The target was a four helix bundle protein from unclassified Candidatus Saccharibacteria.

Target sequence: MASYVFDKRAWETMSLFEQMGNIGSEVGRALAAKRRNDKQSTESALYRGLDLIDFTAQLWVRRSPHRLKELLRARELFIQSVTTTREDKTLEPYFMQFAIAARLRR

Starting nanobody (VHH), numbered sequentially along the chain: EVQLVESGGGLVQPGRSLTLSCAASGSTSPGDPSGWYRQAPGKQRELVAAILPSFTDYADSVKGRFTISRDNAKNSIYLQMNSLRPEDTALYYCARIPLALGNKRYWGQGTQVTVSS

Predicted structure:
Amino acid sequence: MASYVFDKRAWETMSLFEQMGNIGSEVGRALAAKRRNDKQSTESALYRGLDLIDFTAQLWVRRSPHRLKELLRARELFIQSVTTTREDKTLEPYFMQFAIAARLRR
Amino acid sequence: EVQLVESGGGLVQPGRSLTLSCAASGSTSPGDPSGWYRQAPGKQRELVAAILPSFTDYADSVKGRFTISRDNAKNSIYLQMNSLRPEDTALYYCARIPLALGNKRYWGQGTQVTVSS
């Protein structure tokens, strides 16, 4: 079993916007790979994205518990969009706002 | 073109409250990512609070004391500042990134907040 090395300390020091933007990168990668029928890339991006969401949810239990419901719903929509024929068209714009908002820190 | 006009700054005693306002006009909508920044003399500008359509975030130094909000009808954002401290003294700016205009961040001219006895 191969697992990727995830730097938890680096993730914890990122801003919330950066964390969500990086999750969005995996979401976008998974959906783009699905659209071109690249099953291996789709599954890799799905698992990486779910790992990031789950770790972020653990951080948010203490830091931002009022936002957990929103993150977990986004998790559900990500799985649905990748694993079924129904793509939720709101998912990519939802994550894009965070990628753009990360520029507020520059 | 986007214009941002801040107001509400002033001189206040520690422990008091102030509300800053930022009115936006031009090619921008209330859902565009927006934020409040501050810059004290000799220091770097820092993001204090940010607001997105369904999300807000704050610098650790202001959590629990400052609240960002939005009035969609007035295309405006606000910063409610409670329990002000001398270290909150700074020039406060609003900024917005209009999605319709690409990735350009627009700035207001700033409003001074001074917290002193």
């Amino acid at each position: 079993m191969a697992s990727y090395v995830f730097d938890k300390r680096a993730w914890e020091t990122m801003s919330l916007f950066e964390q969500m933007g990086n999750i969005g990168s995996e979401v976008g990668r998974a959906l783009a790979a699905k659209r071109r029928n690249d099953k291996q890339s789709t599954e890799s991006a799905l698992y990486r994205g779910l790992d990031l969401i789950d770790f972020t949810a653990q951080l948010w239990v203490r830091r931002s518990p009022h936002r957990l419901k929103e993150l977990l719903r986004a998790r559900e929509l990500f799985i649905q969009s990748v694993t079924t024929t129904r793509e939720d068209k709101t998912l990519e714009p939802y994550f894009m706002q965070f990628a753009i908002a990360a520029r507020l820190r520059r | 073109e986007v214009q941002l006009v801040e107001s509400g700054g002033g001189l206040v005693q520690p422990g008091r409250s102030l509300t800053l306002s930022c009115a936006a006009s031009g090619s921008t909508s209330p859902g565009d990512p927006s934020g409040w920044y501050r810059q004290a003399p000799g220091k770097q500008r820092e993001l204090v609070a940010a607001i997105l359509p369904s999300f807000t975030d704050y610098a650790d130094s202001v959590k629990g004391r400052f609240t960002i909000s939005r009035d969609n009808a007035k295309n405006s954002i606000y910063l409610q500042m409670n329990s002000l401290r001398p270290e909150d003294t700074a020039l406060y700016y609003c900024a917005r990134i209009p999605l319709a205009l690409g990735n350009k961040r627009y700035w207001g001219q700033g409003t001074q907040v001074t917290v002193s006895s």

All structures and effects on binding described here were computed rather than measured.

## Variant 1: position 55

With phenylalanine 55 changed to tryptophan, the binder was predicted to bind better. In CDR2, Phe55 had rested against the target's Leu16, Phe17, Arg67 and Phe98. Tryptophan kept these partners, reached Met20 and Trp60, and formed a hydrogen bond to Glu70. Its broader ring and its NH donor, which phenylalanine lacks, may both have helped. The change was carried forward.

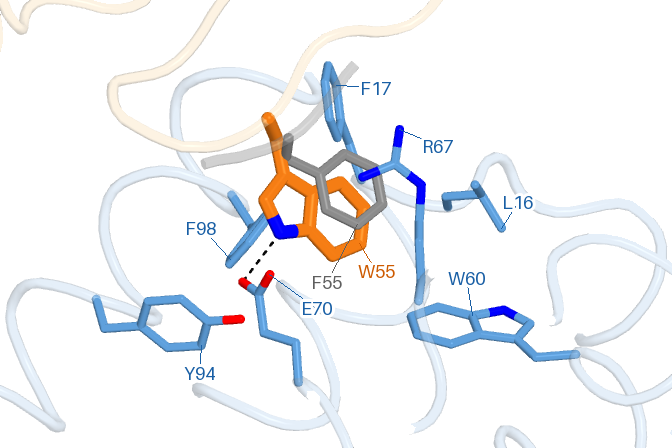
Phenylalanine 55 to tryptophan, with the old side chain in gray, the new one in orange and target residues, including Phe17, Trp60 and Glu70, in blue. Only one of the repeated predictions is pictured each time, with dashes for its possible hydrogen bonds; only those that persist from model to model count as bonds in the text.

## Variant 2: position 105

Changing the binder's arginine 105 to phenylalanine destabilized the modelled complex. This CDR3 arginine had donated hydrogen bonds to the backbone of target Arg103 and Arg106. A phenyl ring cannot do that, which probably explained the loss, although the variant could not be placed reliably on the target.

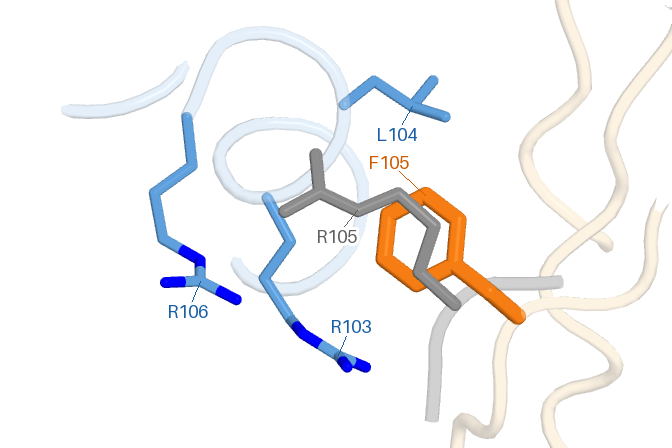
Arginine 105 to phenylalanine, beside target Arg103, Leu104 and Arg106.

## Variant 3: positions 52 and 55

The variant combining leucine 52 to proline with tryptophan 55 to aspartate lost a great deal of predicted affinity. In CDR2, Leu52 had covered target Phe17, Gln97, Phe98 and Ala101, sharing both phenylalanines with Trp55. No dependable binding geometry emerged. Proline may have distorted the loop, and aspartate would have brought a negative charge near hydrophobic residues and target Glu70, but their effects could not be separated.

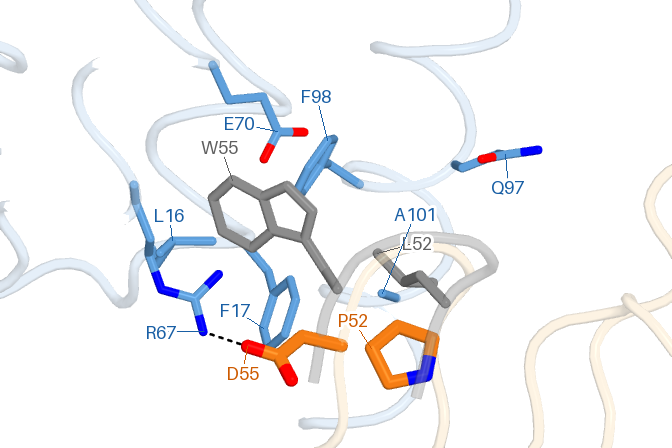
Leucine 52 to proline and tryptophan 55 to aspartate, with target Phe17, Glu70, Phe98 and Ala101.

## Variant 4: positions 34 and 105

With the binder's serine 34 changed to tryptophan and arginine 105 to phenylalanine, computed affinity was lower than that of the best design so far. Position 34, in CDR1, only grazed target Leu104 with either side chain. Phe105 lay against target Arg103 and Leu104, but the arginine's hydrogen bonds were gone. As in variant 2, nonpolar surface seemed a poor substitute for them.

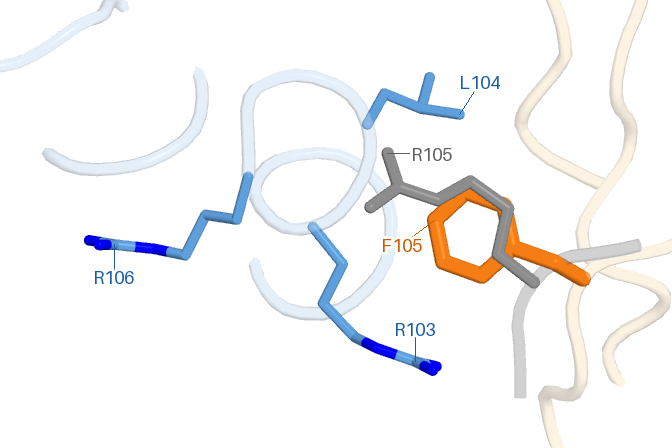
Arginine 105 to phenylalanine in the double variant, near target Arg103, Leu104 and Arg106.

## Variant 5: position 50

All told, the alanine 50 to tyrosine variant was predicted to bind far more weakly. The methyl group of Ala50, in CDR2, had sat against target Phe17. With tyrosine, the binder's placement became uncertain, possibly because a large ring did not fit that space.

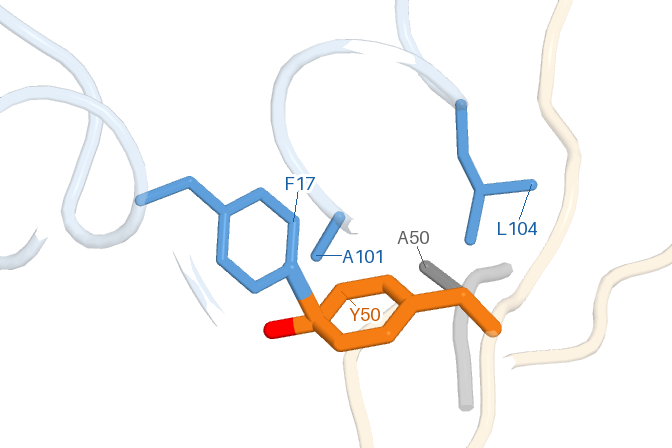
Alanine 50 to tyrosine, with target Phe17, Ala101 and Leu104.

## Variant 6: position 99

As for leucine 99 to isoleucine, the binder was expected to bind about as well as before. Both side chains touched target Ile100 from CDR3, and their matching size and similar hydrophobicity presumably made them interchangeable. Leucine stayed in the best design so far.

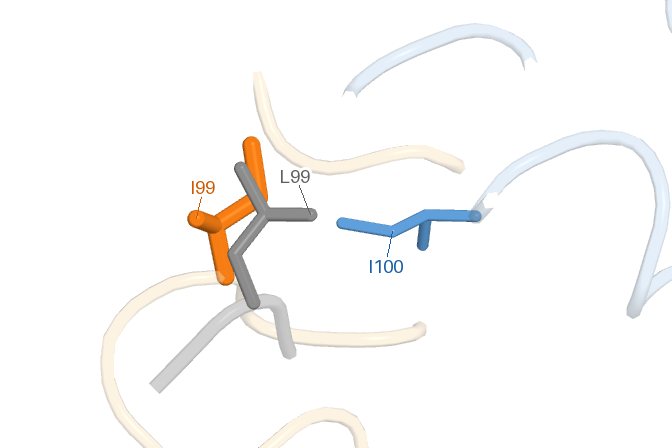
Leucine 99 to isoleucine, next to target Ile100.

## Variant 7: positions 98 and 99

Together, proline 98 to alanine and leucine 99 to tyrosine stabilized the predicted complex. Binder position 98 had no lasting contact with the target before or after, and Tyr99 took over the contact with target Ile100. Elsewhere, binder Trp55 lost its contact with target Met20 and its hydrogen bond to Glu70, so the contacts did not explain the gain. Neither CDR3 change could be credited alone, and both were carried forward.

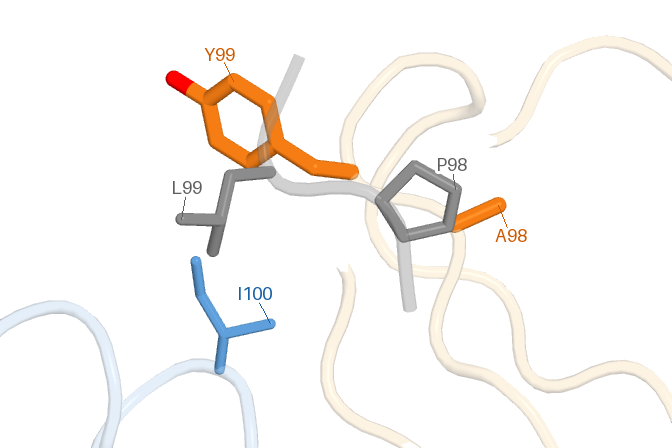
Proline 98 to alanine and leucine 99 to tyrosine, with target Ile100.

## Variant 8: position 105

The arginine 105 to tryptophan variant of the binder suffered a large loss of predicted affinity. Arginine had formed hydrogen bonds to the backbone of target Arg103, Leu104 and Arg106, where a helix gave way to a loop. The variant had no trustworthy bound structure. A flexible, positive side chain suits the exposed carbonyls at a helix end, and a rigid indole probably could not replace it.

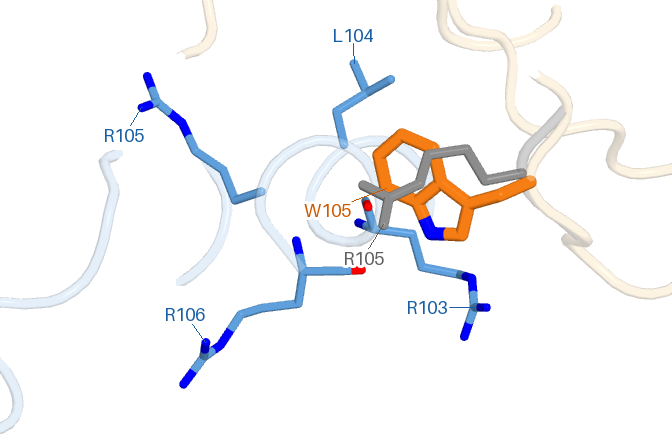
Arginine 105 to tryptophan, laid onto the earlier design's pose, with target Arg103, Leu104, Arg105 and Arg106.

## Variant 9: position 55

The modelled affinity of the tryptophan 55 to isoleucine variant was about the same as that of the best design so far. Isoleucine kept target Phe17 and Phe98 but exchanged Leu16, Trp60, Arg67 and Glu70 for Gln97 and Ala101. Other contacts shifted too: binder Leu52 moved from target Phe17 to Ile100, while binder Pro33 and Ala50 lost their packing against Ala101 and Phe17, respectively. The interface apparently could rearrange around a smaller hydrophobic residue. Tryptophan was retained.

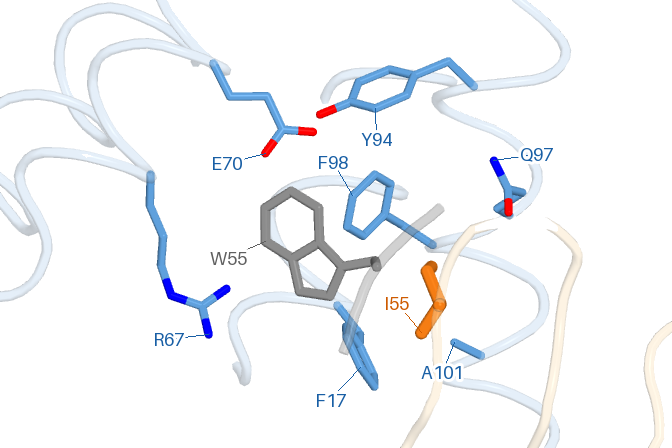
Tryptophan 55 to isoleucine, among target residues including Phe17, Gln97, Phe98 and Ala101.

## Variant 10: position 57

Overall, the aspartate 57 to histidine variant was computed to bind more weakly. Asp57, in CDR2, had touched target Phe17 and formed a salt bridge with the target's Arg105. Histidine kept only the Phe17 contact, and binder Trp55 lost its own contact with that ring. Losing the charge pair probably outweighed the new packing between binder Asn103 and target Arg103.

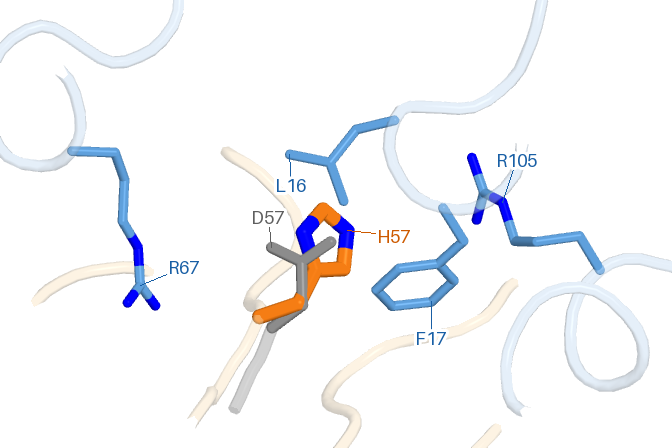
Aspartate 57 to histidine, with target Leu16, Phe17, Arg67 and Arg105.

## Variant 11: positions 33 and 53

With proline 33 changed to leucine and proline 53 to asparagine, the binder ended up with far worse predicted binding. Pro33, in CDR1, had lain against target Ile100 and Ala101, whereas Pro53, in CDR2, had only brushed Gln97. The new complex was too uncertain to interpret, and this variant alone could not show which change was responsible.

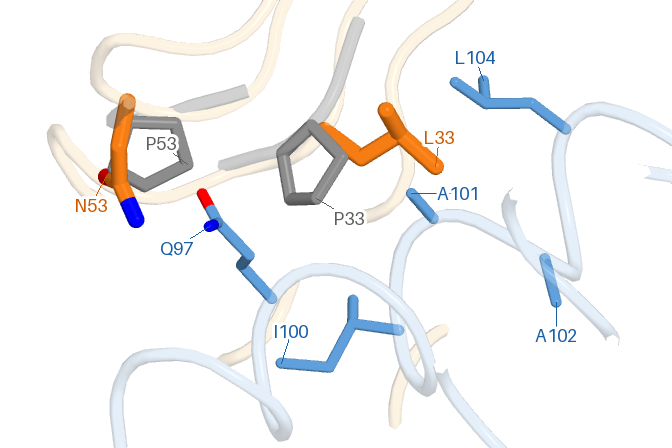
Proline 33 to leucine and proline 53 to asparagine, overlaid on the earlier design's pose near target Gln97, Ile100 and Ala101.

## Variant 12: position 54

Changing serine 54 to aspartate left the predicted stability of the complex essentially unchanged. Ser54, in CDR2, had formed hydrogen bonds to target Gln97 through both its backbone and its side chain. Aspartate made no persistent contact, and binder Trp55 lost its packing against target Phe17. The serine's bonds thus seemed to add little, perhaps because water could replace them. The change was not kept.

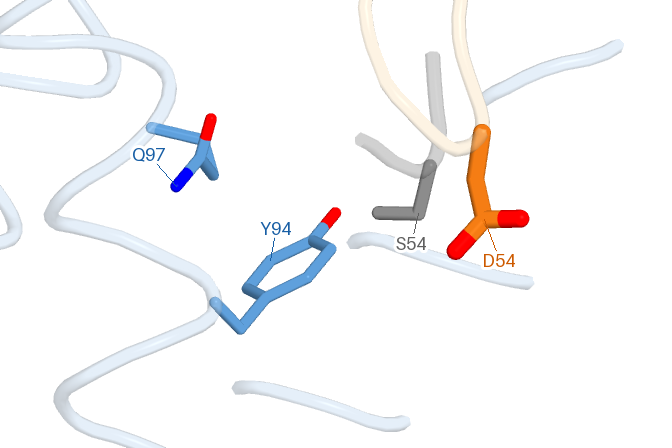
Serine 54 to aspartate, near target Tyr94 and Gln97.

## Variant 13: positions 55 and 105

The binder carrying tryptophan 55 to tyrosine and arginine 105 to methionine lost predicted affinity. Tyr55 kept all of tryptophan's target partners except Trp60. Met105 leaned on target Leu104 but made none of arginine's hydrogen bonds to the backbone. That loss fitted the earlier replacements of this arginine, though the smaller ring at position 55 may also have contributed.

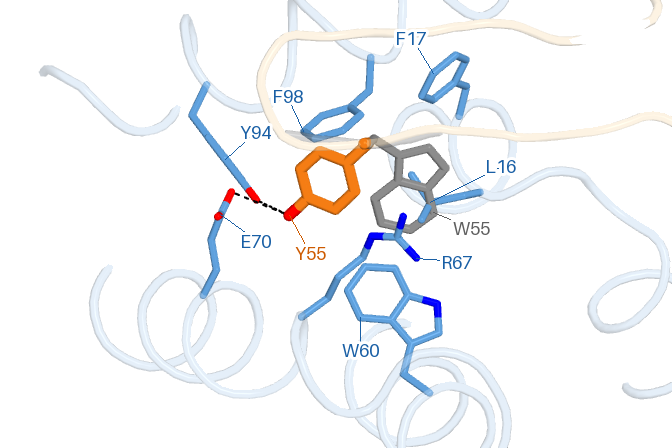
Tryptophan 55 to tyrosine, with the old binder laid onto the new pose, near target Phe17, Trp60, Glu70 and Phe98.

## Variant 14: position 33

For the proline 33 to methionine variant, expected affinity was far lower than that of the best design so far. The binder's compact proline ring had fitted against Ile100 and Ala101 on the target helix, and methionine gave no well-defined complex. A longer side chain may have crowded the helix, or CDR1 may have needed proline's rigidity.

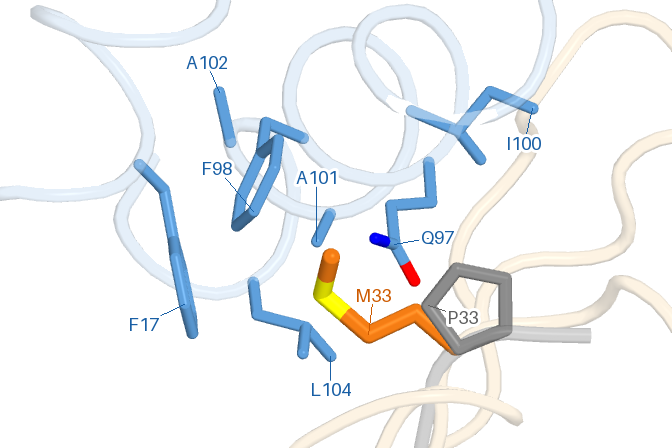
Proline 33 to methionine, placed on the earlier design's pose beside target Ile100, Ala101 and Leu104.

## Variant 15: positions 35 and 52

All told, the variant with glycine 35 to serine and leucine 52 to valine was predicted to bind much more weakly. Gly35, in CDR1, had been just within reach of target Leu104, while binder Leu52 had spanned target Phe17, Gln97, Phe98 and Ala101. How the variant sat on the target remained unresolved. Serine may have added bulk in a tight spot, or valine may have been too short to cover the patch.

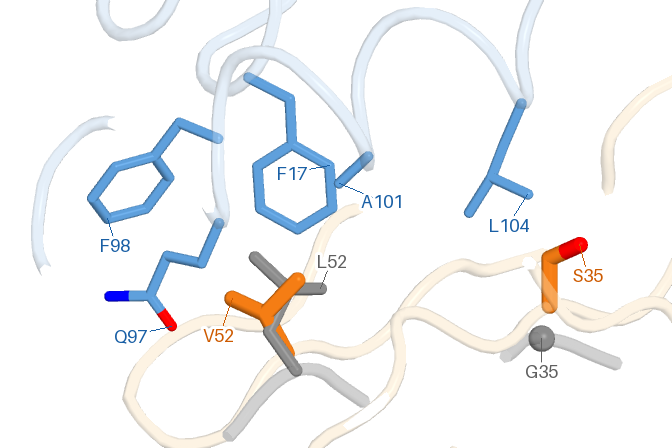
Glycine 35 to serine and leucine 52 to valine, with target Phe17, Phe98, Ala101 and Leu104.

## Variant 16: position 53

As for proline 53 to asparagine alone, the binder was predicted to bind far better. Where proline had scarcely reached target Gln97, asparagine formed a hydrogen bond to it. Binder Trp55 also regained target Met20 and its hydrogen bond to Glu70, and binder Pro33 shifted from target Ile100 to Leu104. Binder Tyr37 and Asp57 lost their packing against Leu104 and Phe17, respectively.

The new bond and a less constrained backbone may have let CDR2 settle more favorably. The result also pointed to leucine at position 33 as the likely problem in variant 11. Asn53 was carried forward.

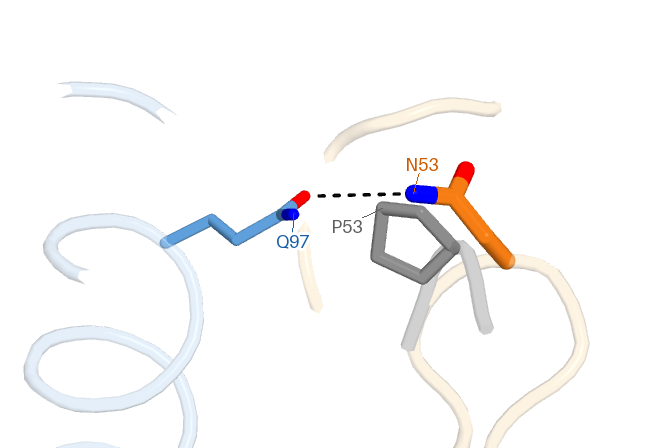
Proline 53 to asparagine beside target Gln97, with the old binder laid onto the new pose.

## Variant 17: position 50

Changing alanine 50 to tryptophan greatly destabilized the modelled complex. Alanine had made only light contact with target Phe17 and Leu104, whereas tryptophan pressed against both, along with target Ser15 and Arg105. However, binder Asp57 lost its salt bridge to that arginine while picking up target Leu16, and binder Pro33 lost target Leu104. As with tyrosine here, bulk seemed to disrupt the surrounding fit. Alanine was retained.

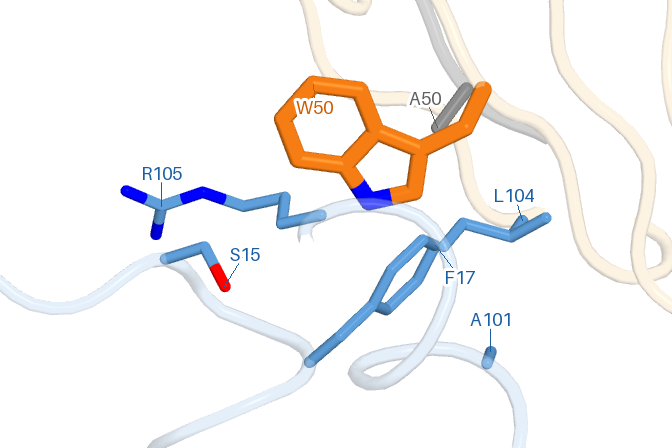
Alanine 50 to tryptophan, with target Ser15, Phe17, Leu104 and Arg105.

## The best design overall

Variant 16 ranked highest, with far better predicted binding than the start and a confidently modelled interface. It carried phenylalanine 55 to tryptophan, proline 98 to alanine, leucine 99 to tyrosine and proline 53 to asparagine.

Final sequence: EVQLVESGGGLVQPGRSLTLSCAASGSTSPGDPSGWYRQAPGKQRELVAAILNSWTDYADSVKGRFTISRDNAKNSIYLQMNSLRPEDTALYYCARIAYALGNKRYWGQGTQVTVSS

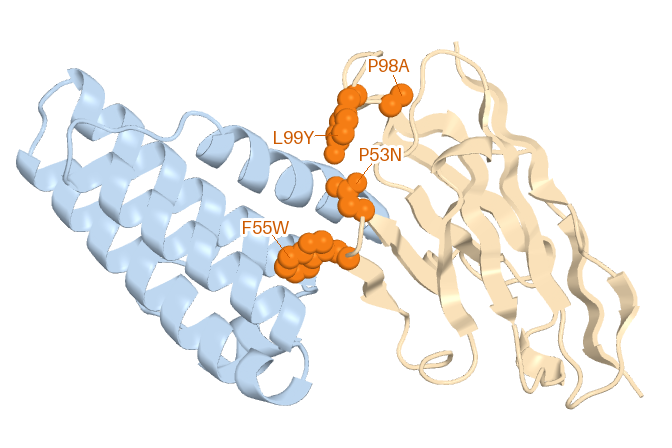
The whole final complex, with the target in pale blue, the binder in pale orange and the side chains that differ from the start as orange spheres.

## What the predictions favored

The predictions favored hydrophobic cover for target Phe17 and Phe98, supplied by binder Leu52 and Trp55. Tryptophan outranked phenylalanine at position 55, although isoleucine did about as well with rearranged contacts. Along the target helix bearing Ile100, Ala101 and Leu104, the packing came from a compact Pro33 together with binder Leu47, Ile97 and Tyr99.

Around this core, the favored binder residues were polar: asparagine at 53 to bond with target Gln97, aspartate at 57 to pair with target Arg105, and arginine at 105 to bond with the backbone at the helix end. Binder position 54 tolerated aspartate, and position 99 accepted both aliphatic and aromatic side chains.

The predictions argued against large aromatics at binder position 50, longer side chains in place of Pro33, removing the negative charge at 57, and hydrophobic replacements for the binder's Arg105. Both variants that replaced Leu52 also fared far worse, though each carried a second change.